Designing a nanobody against a DUF3293 protein

A leucine on a surface loop, flanked by a histidine and a lysine, marks the site where a nanobody meets our target, a DUF3293 domain-containing protein from Bacteroidota. Every structure and outcome here is predicted by a model, and none comes from an experiment.

Target sequence: MNHPLHQAYLNTTYAVYHLKDSFNLRIDTSNLNFNQWCRMKNITCWAIITAFNPYSQALTKQENQDLNIRLKNLLMESGYSYNHASGIPNQGDWEAEPSFFIHNIPLEKAQEMGRLFKQNAIVYGQLEDSIKLIWLR

Starting nanobody: QVQLQESGGGLVQPGGSLRLSCIASGRTDDLYEMGWFRQVPGKERTFVSGINLDDDSTYYVNSVKGRFTISRDRAKNTVYLQMNSLKPEDTAVYYCAALGTSRGSLYWGQGTQVTVSS

Backbone model:
Amino acid sequence: MNHPLHQAYLNTTYAVYHLKDSFNLRIDTSNLNFNQWCRMKNITCWAIITAFNPYSQALTKQENQDLNIRLKNLLMESGYSYNHASGIPNQGDWEAEPSFFIHNIPLEKAQEMGRLFKQNAIVYGQLEDSIKLIWLR
Amino acid sequence: QVQLQESGGGLVQPGGSLRLSCIASGRTDDLYEMGWFRQVPGKERTFVSGINLDDDSTYYVNSVKGRFTISRDRAKNTVYLQMNSLKPEDTAVYYCAALGTSRGSLYWGQGTQVTVSS
Repeated sequence: MNHPLHQAYLNTTYAVYHLKDSFNLRIDTSNLNFNQWCRMKNITCWAIITAFNPYSQALTKQENQDLNIRLKNLLMESGYSYNHASGIPNQGDWEAEPSFFIHNIPLEKAQEMGRLFKQNAIVYGQLEDSIKLIWLR
Repeated sequence: QVQLQESGGGLVQPGGSLRLSCIASGRTDDLYEMGWFRQVPGKERTFVSGINLDDDSTYYVNSVKGRFTISRDRAKNTVYLQMNSLKPEDTAVYYCAALGTSRGSLYWGQGTQVTVSS
């Protein structure tokens, strides 16, 4: 993919948070412990989506938090379970982006949510497969 | 920027009950999960129970299911662990833990001792 942000996404760690277990994920990789955790939780597909910084345009902290609250409310209204997550740039000058790890969301629905919140890409995975970057524009 | 203060530990006989409390203060609006870990001297801390602050769903390690109940009082920023049918194996320092949303920061309390002994 020739998207100008491609390397930025590849150089990002996607942390999935849970009080008992937490995981660090990377695009185009596989994580054995994470796959086992997903199996135990009956998670067969998933997406990581944020509402922060639509189209990569920096907003204020409050504006971004309000957008993520809207995304959280949509997840709850749609009946999706989730964990909190973050996109953490491996270079130290970009702030972590609070995100949601969404359980058992079909790819088309994940793409719809990402587009609704004007995201350039989402992270998507299926159990036992490598973690994918999905461009939305 | 989050402080956690546990209370409610003590000495109890096998089969007895204790209720632990954890009060959160500071920037508590960023928290998404709270829960309890425990530690026996010389061993790593192990998970006991957690509660999701968004939807109040709860989860437990298998060895405490049916005996321990986690709950919270939102108005008081307090999480409770009701521990029933206590066994000597439950003897440990119990730590309150909290997980923040934006950085995955993990906050810890100072710990409260629970001792189950005849």

Residues are numbered sequentially along each chain, without an antibody scheme, which makes that leucine the target's Leu19. The site also includes the target's strand residues Tyr17, His18, Tyr82 and His84, and Lys72 on a helix. The binder approaches with its three variable loops, CDR1 to CDR3, and part of its framework. Each step applies mutations to the best design so far.

1. Is binding impaired by Y32M/L99F/R103S? The binder's Tyr32, in CDR1, hydrogen-bonds to the backbone of target Tyr17 and rests against His84. In CDR3, Leu99 lies along target Tyr17, His18 and Leu19, while binder Arg103 grazes target Tyr17 and Ser86. Yes, predicted binding is severely impaired. The variant has no reliable placement on the target, so there are no new contacts to read, and no single mutation can be blamed.

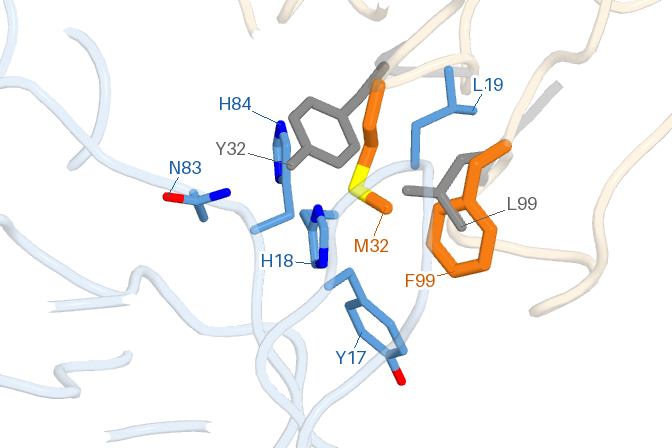
Y32M and L99F near target Tyr17, Leu19 and His84, with old side chains in gray, new ones in orange and target residues in blue. Here and below, any dashes link polar atoms that lie close in one sampled model; the text follows the consensus of the predictions, so the two can differ.

2. Suppose we introduce Y32H/G50M/A97W: what happens to binding? Binder Tyr32 engages target Tyr17 and His84, while Gly50 in CDR2 and Ala97 in CDR3 only brush target Leu19. Predicted binding falls sharply, and no convincing complex forms. Large side chains in place of tiny ones may crowd Leu19, although losing the tyrosine could also matter.

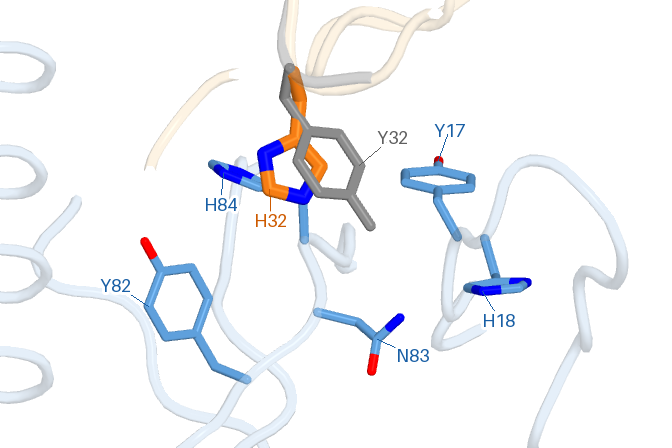
Y32H laid onto the earlier pose, beside target Tyr17 and His84.

3. Is the Y59Q/A97I variant worth pursuing? Tyr59 in the binder's CDR2 leans on target His18, and binder Ala97 just reaches target Leu19. No, it is predicted to bind far worse, with no dependable docking. The cause could be the missing aromatic ring, the added bulk near Leu19, or both.

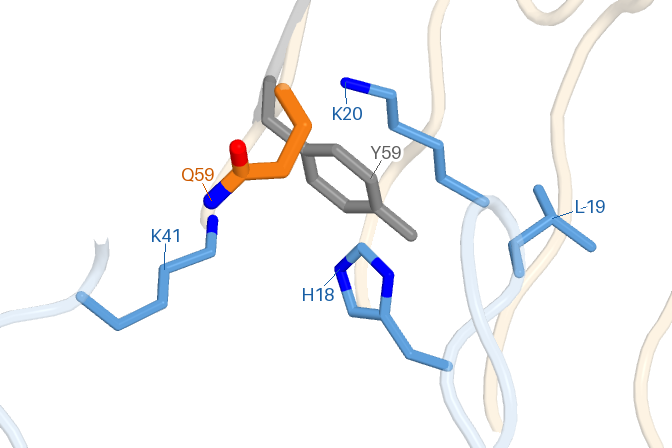
Y59Q superimposed on the earlier pose, with target His18, Leu19 and Lys20.

4. What is the effect of Y32N/G35R on binding? Both positions are in CDR1, where Tyr32 meets target Tyr17 and His84 and Gly35 lightly touches target Leu19. Negative, and strongly so in the prediction. The model cannot place this binder with confidence. Arginine may not fit where glycine sat, and asparagine offers less packing surface than tyrosine, but the two effects cannot be separated.

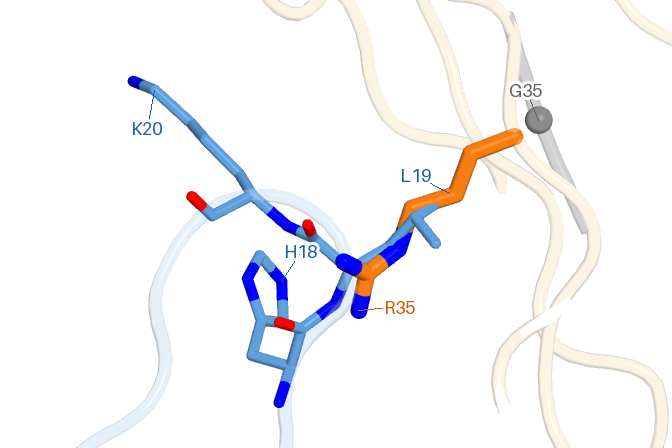
G35R laid onto the earlier pose, next to target His18, Leu19 and Lys20.

5. If we introduce D54I/S102R, should we expect the binder to improve? Asp54 in CDR2 forms a salt bridge with target Lys72 and hydrogen bonds with Tyr82 and His84, while Ser102 in CDR3 skims target Ser86. No, expect a steep decline. No trustworthy pose emerges. Isoleucine has neither the charge nor the side-chain oxygens of aspartate, a plausible cause, though the arginine may contribute.

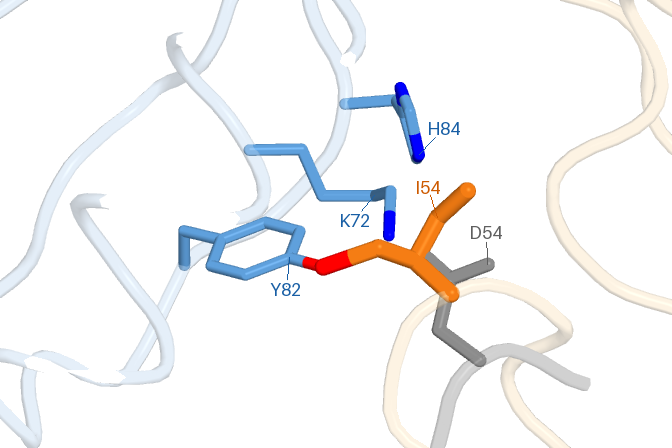
D54I among target Lys72, Tyr82 and His84.

6. Does D54Y alone weaken the interaction? It replaces the same binder aspartate that links target Lys72, Tyr82 and His84. Yes, the modelled interaction weakens greatly, leaving the binder's position uncertain. Here the loss belongs to one mutation. Tyrosine can hydrogen-bond, but it is bulky and neutral, which suggests that this polar cluster favors a compact, negatively charged partner.

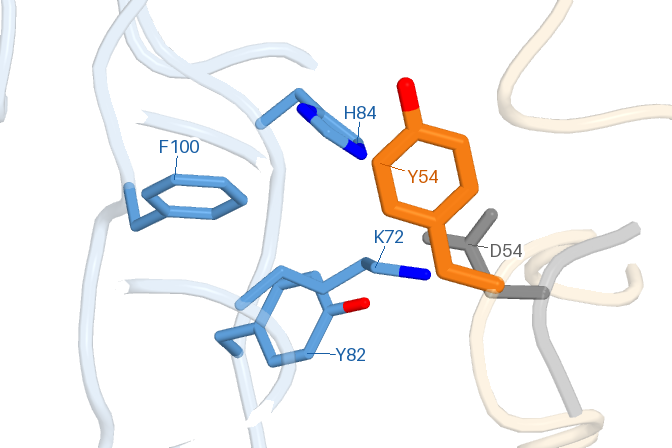
D54Y with target Lys72, Tyr82, His84 and Phe100.

7. Does Y32F/G35S impair binding? The pair removes the hydroxyl from binder Tyr32, which contacts target Tyr17 and His84, and adds a small side chain at binder Gly35, on the edge of target Leu19. Yes, computed binding is badly impaired. Without a reliable complex, the contacts cannot tell us which of these modest changes is responsible.

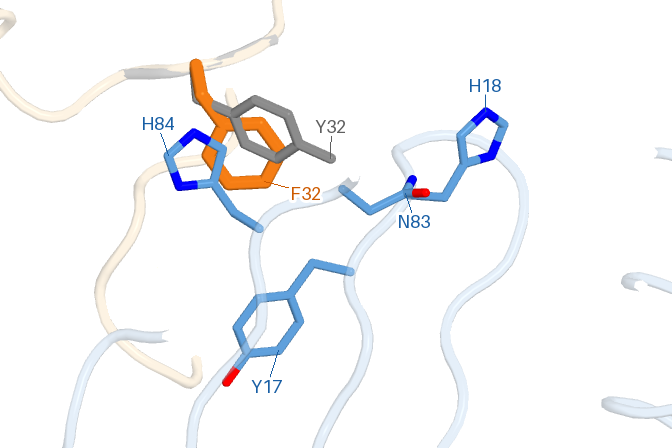
Y32F overlaid on the earlier pose, near target Tyr17, Asn83 and His84.

8. What happens to binding if we make only G50I? The binder's Gly50 makes just a glancing contact with target Leu19. Predicted binding drops steeply, and the model settles on no clear arrangement. A branched side chain probably takes up room that the target loop needs, or distorts the binder locally. A residue can matter even when it touches very little.

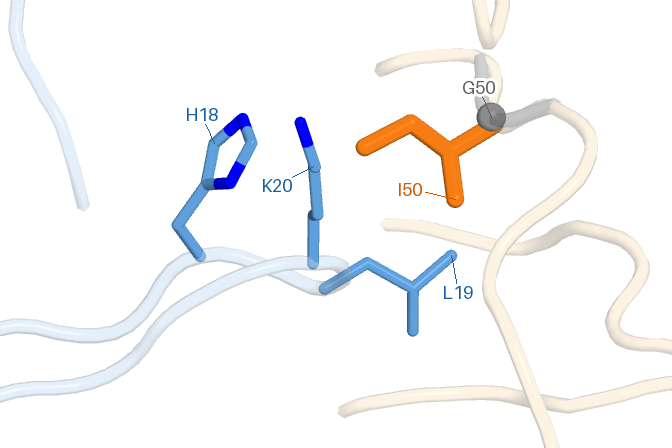
G50I laid onto the earlier pose, facing target His18, Leu19 and Lys20.

9. Is Y59A/L99Y/G104R worth taking further? Binder Tyr59 sits against target His18, binder Leu99 spans target Tyr17 to Leu19, and Gly104 in CDR3 grazes target Tyr17. No, it binds far worse in the model, with no credible pose. All three mutations alter the fit around one short stretch of the target, so any could be at fault. The starting nanobody remains the best design so far.

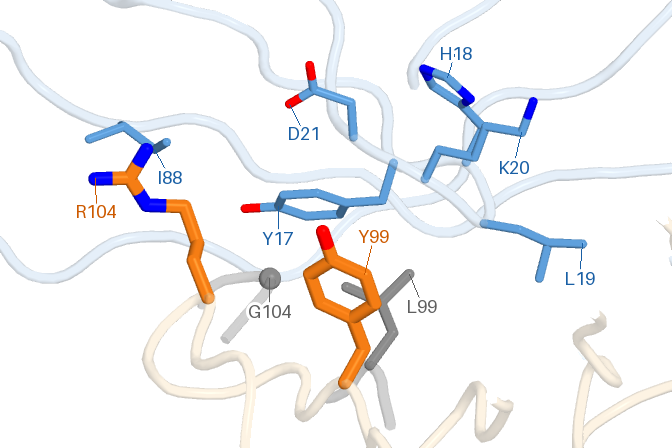
L99Y and G104R around target Tyr17, His18, Leu19 and Ile88.

10. How does S102Y/L106K affect binding? In CDR3, Ser102 has only slight contact with target Ser86, as does binder Leu106 with target Leu19. Positively, according to the prediction, and both mutations are carried forward. The new Tyr102 rests on target Pro98, and the new Lys106 hydrogen-bonds to the backbone of target Leu19. Either may explain the gain, since each replaces a marginal contact with a more substantial one.

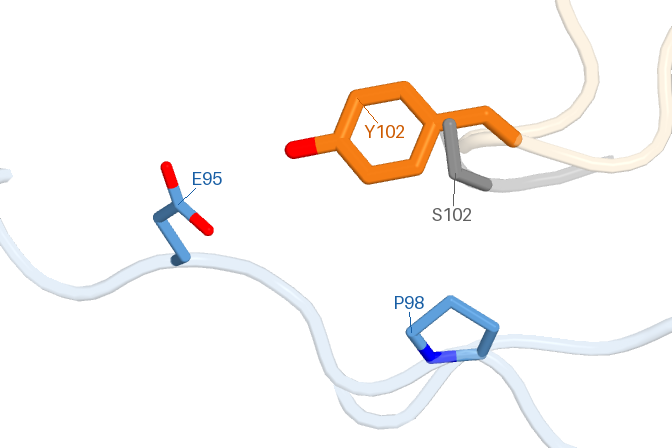
S102Y beside target Glu95 and Pro98.

11. Should we expect an improvement from G35A/D54G/Y102R? In the best design so far, Gly35 brushes target Leu19, Asp54 pairs with target Lys72 and hydrogen-bonds to Tyr82, and binder Tyr102 covers target Pro98. No, expect a large decline, with no dependable placement. Losing the carboxylate is a likely contributor given step 6, but the other mutations are not cleared.

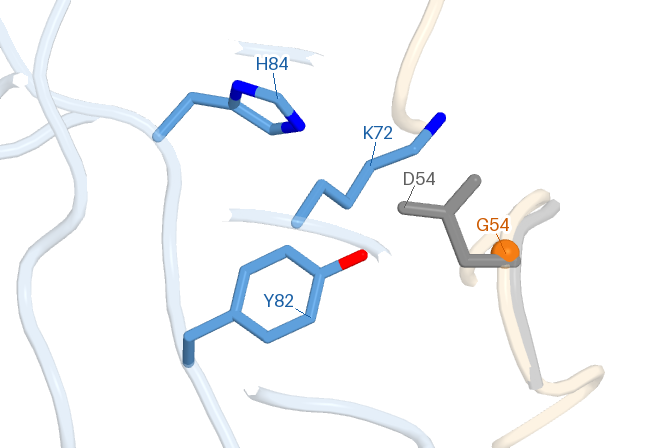
D54G superimposed on the earlier pose, with target Lys72, Tyr82 and His84.

12. Does Y32F on its own weaken the interaction? At this stage binder Tyr32 hydrogen-bonds to target Asn83 and lies against His84. No, the predicted interaction tightens, and the mutation is kept. Phe32 nestles against target Tyr17 and His84, suggesting that ring packing matters more here than the hydroxyl. Elsewhere, the binder's framework Phe47 gains contact with target Leu19, and its Tyr59 with target His18. The binder also gives up the contacts of Leu99 with target Tyr17 and of Thr101 with target His84, along with the Lys106 hydrogen bond. This result casts suspicion on G35S in step 7, although CDR3 has changed since then.

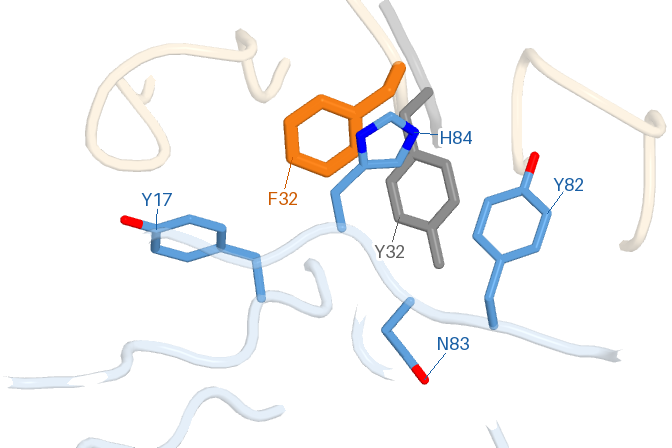
Y32F with target Tyr17, Tyr82, Asn83 and His84.

13. Is binding impaired by F32Q? The binder's Phe32 touches both Tyr17 and His84 of the target. Yes, predicted binding is impaired, so phenylalanine stays. Gln32 keeps His84 but loses Tyr17, and binder Phe47 lets go of target Leu19. The contacts that binder Leu99, Thr101 and Lys106 gave up in step 12 return, yet do not compensate. A flexible polar side chain probably matches these target rings less well than an aromatic one.

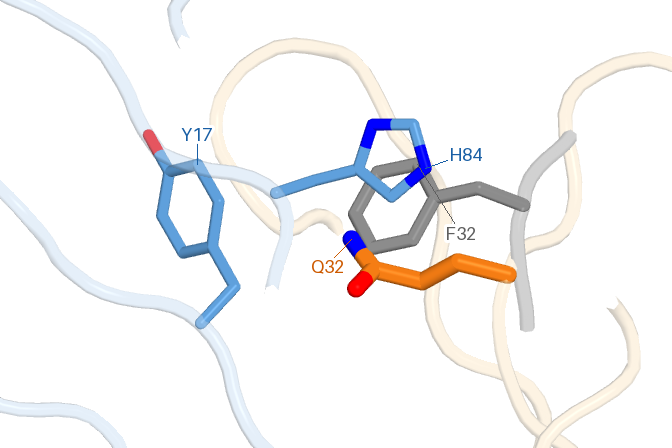
F32Q next to target Tyr17 and His84.

14. Say we introduce R27L/D54L/Y102L: what happens to binding? Neither Arg27 in CDR1 nor, by now, Tyr102 in CDR3 holds a steady contact, while binder Asp54 bonds to target Lys72, Tyr82 and His84. Computed binding decreases greatly, and the variant is set aside. The binder shifts: Leu54 only leans on target Tyr82, and the other new leucines make no lasting contact. Binder Asp55 picks up a hydrogen bond to target Ser81, while binder Phe47 loses target Leu19. The vanished polar network at position 54 is the likeliest cause, though this step does not isolate it.

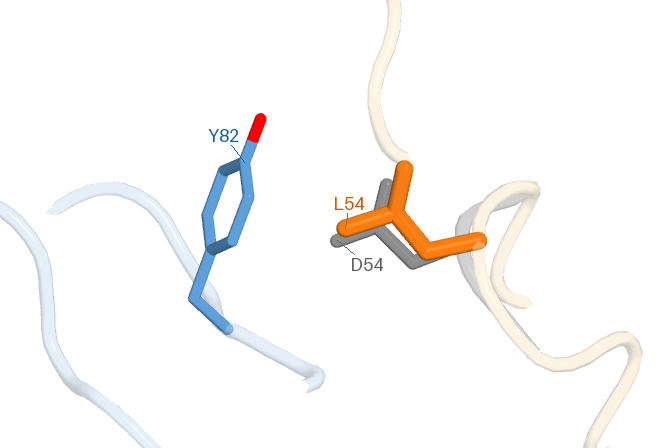
D54L beside target Tyr82, with the old binder laid onto the new pose.

15. Is the D29F/Y102P/K106R variant worth pursuing? The binder's Asp29, in CDR1, and Tyr102 have no stable partner, and its Lys106 only skims target Leu19. Yes, it is predicted to bind better, and all three mutations are kept. Phe29 grazes target Ile69. Pro102 rests on target Pro98 and uses its backbone to hydrogen-bond to target Ser86. Arg106 both lies against target Leu19 and hydrogen-bonds to its backbone. Proline may hold CDR3 in a useful shape, and arginine may reach the loop more easily than lysine, but the credit cannot be divided.

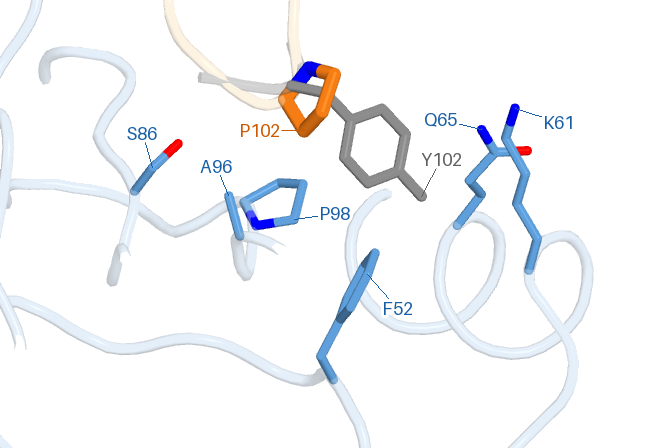
Y102P near target Ser86, Ala96 and Pro98.

The best design overall comes from step 15 and differs from the start by D29F/Y32F/S102P/L106R. It is predicted to bind far better than the starting nanobody, and its interface is modelled with confidence.

Final sequence: QVQLQESGGGLVQPGGSLRLSCIASGRTFDLFEMGWFRQVPGKERTFVSGINLDDDSTYYVNSVKGRFTISRDRAKNTVYLQMNSLKPEDTAVYYCAALGTPRGSRYWGQGTQVTVSS

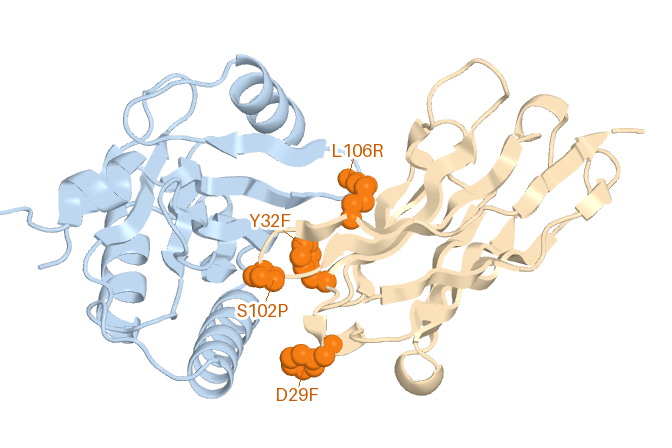
The final complex, with the target in pale blue, the binder in pale orange and the side chains that differ from the start as orange spheres.

What does this target want from a binder? The predictions favor aspartate at binder position 54, facing target Lys72, Tyr82 and His84. Every variant that replaces it fares far worse, though no other acidic residue is tried. At position 32 they favor phenylalanine over tyrosine or glutamine, to pack against target Tyr17 and His84.

Around the target's His18, Leu19 and Lys20, the favored design combines packing from binder Phe37, Phe47, Tyr59 and Leu99 with hydrogen bonds from binder Glu33 and Arg106 to the Leu19 backbone. In CDR3, the favored variants pair a ring at position 102, against target Pro98, with a long, positively charged side chain at 106. The backbones of binder Pro102 and Arg103 add hydrogen bonds to target Ser86 and Tyr17, respectively.

The predictions also favor keeping the binder's Gly35, Gly50 and Ala97 small where they border target Leu19. The evidence is direct for Gly50 and comes only from combined mutations for the other two. The main things to avoid are extra bulk at these positions and the loss of the carboxylate at 54.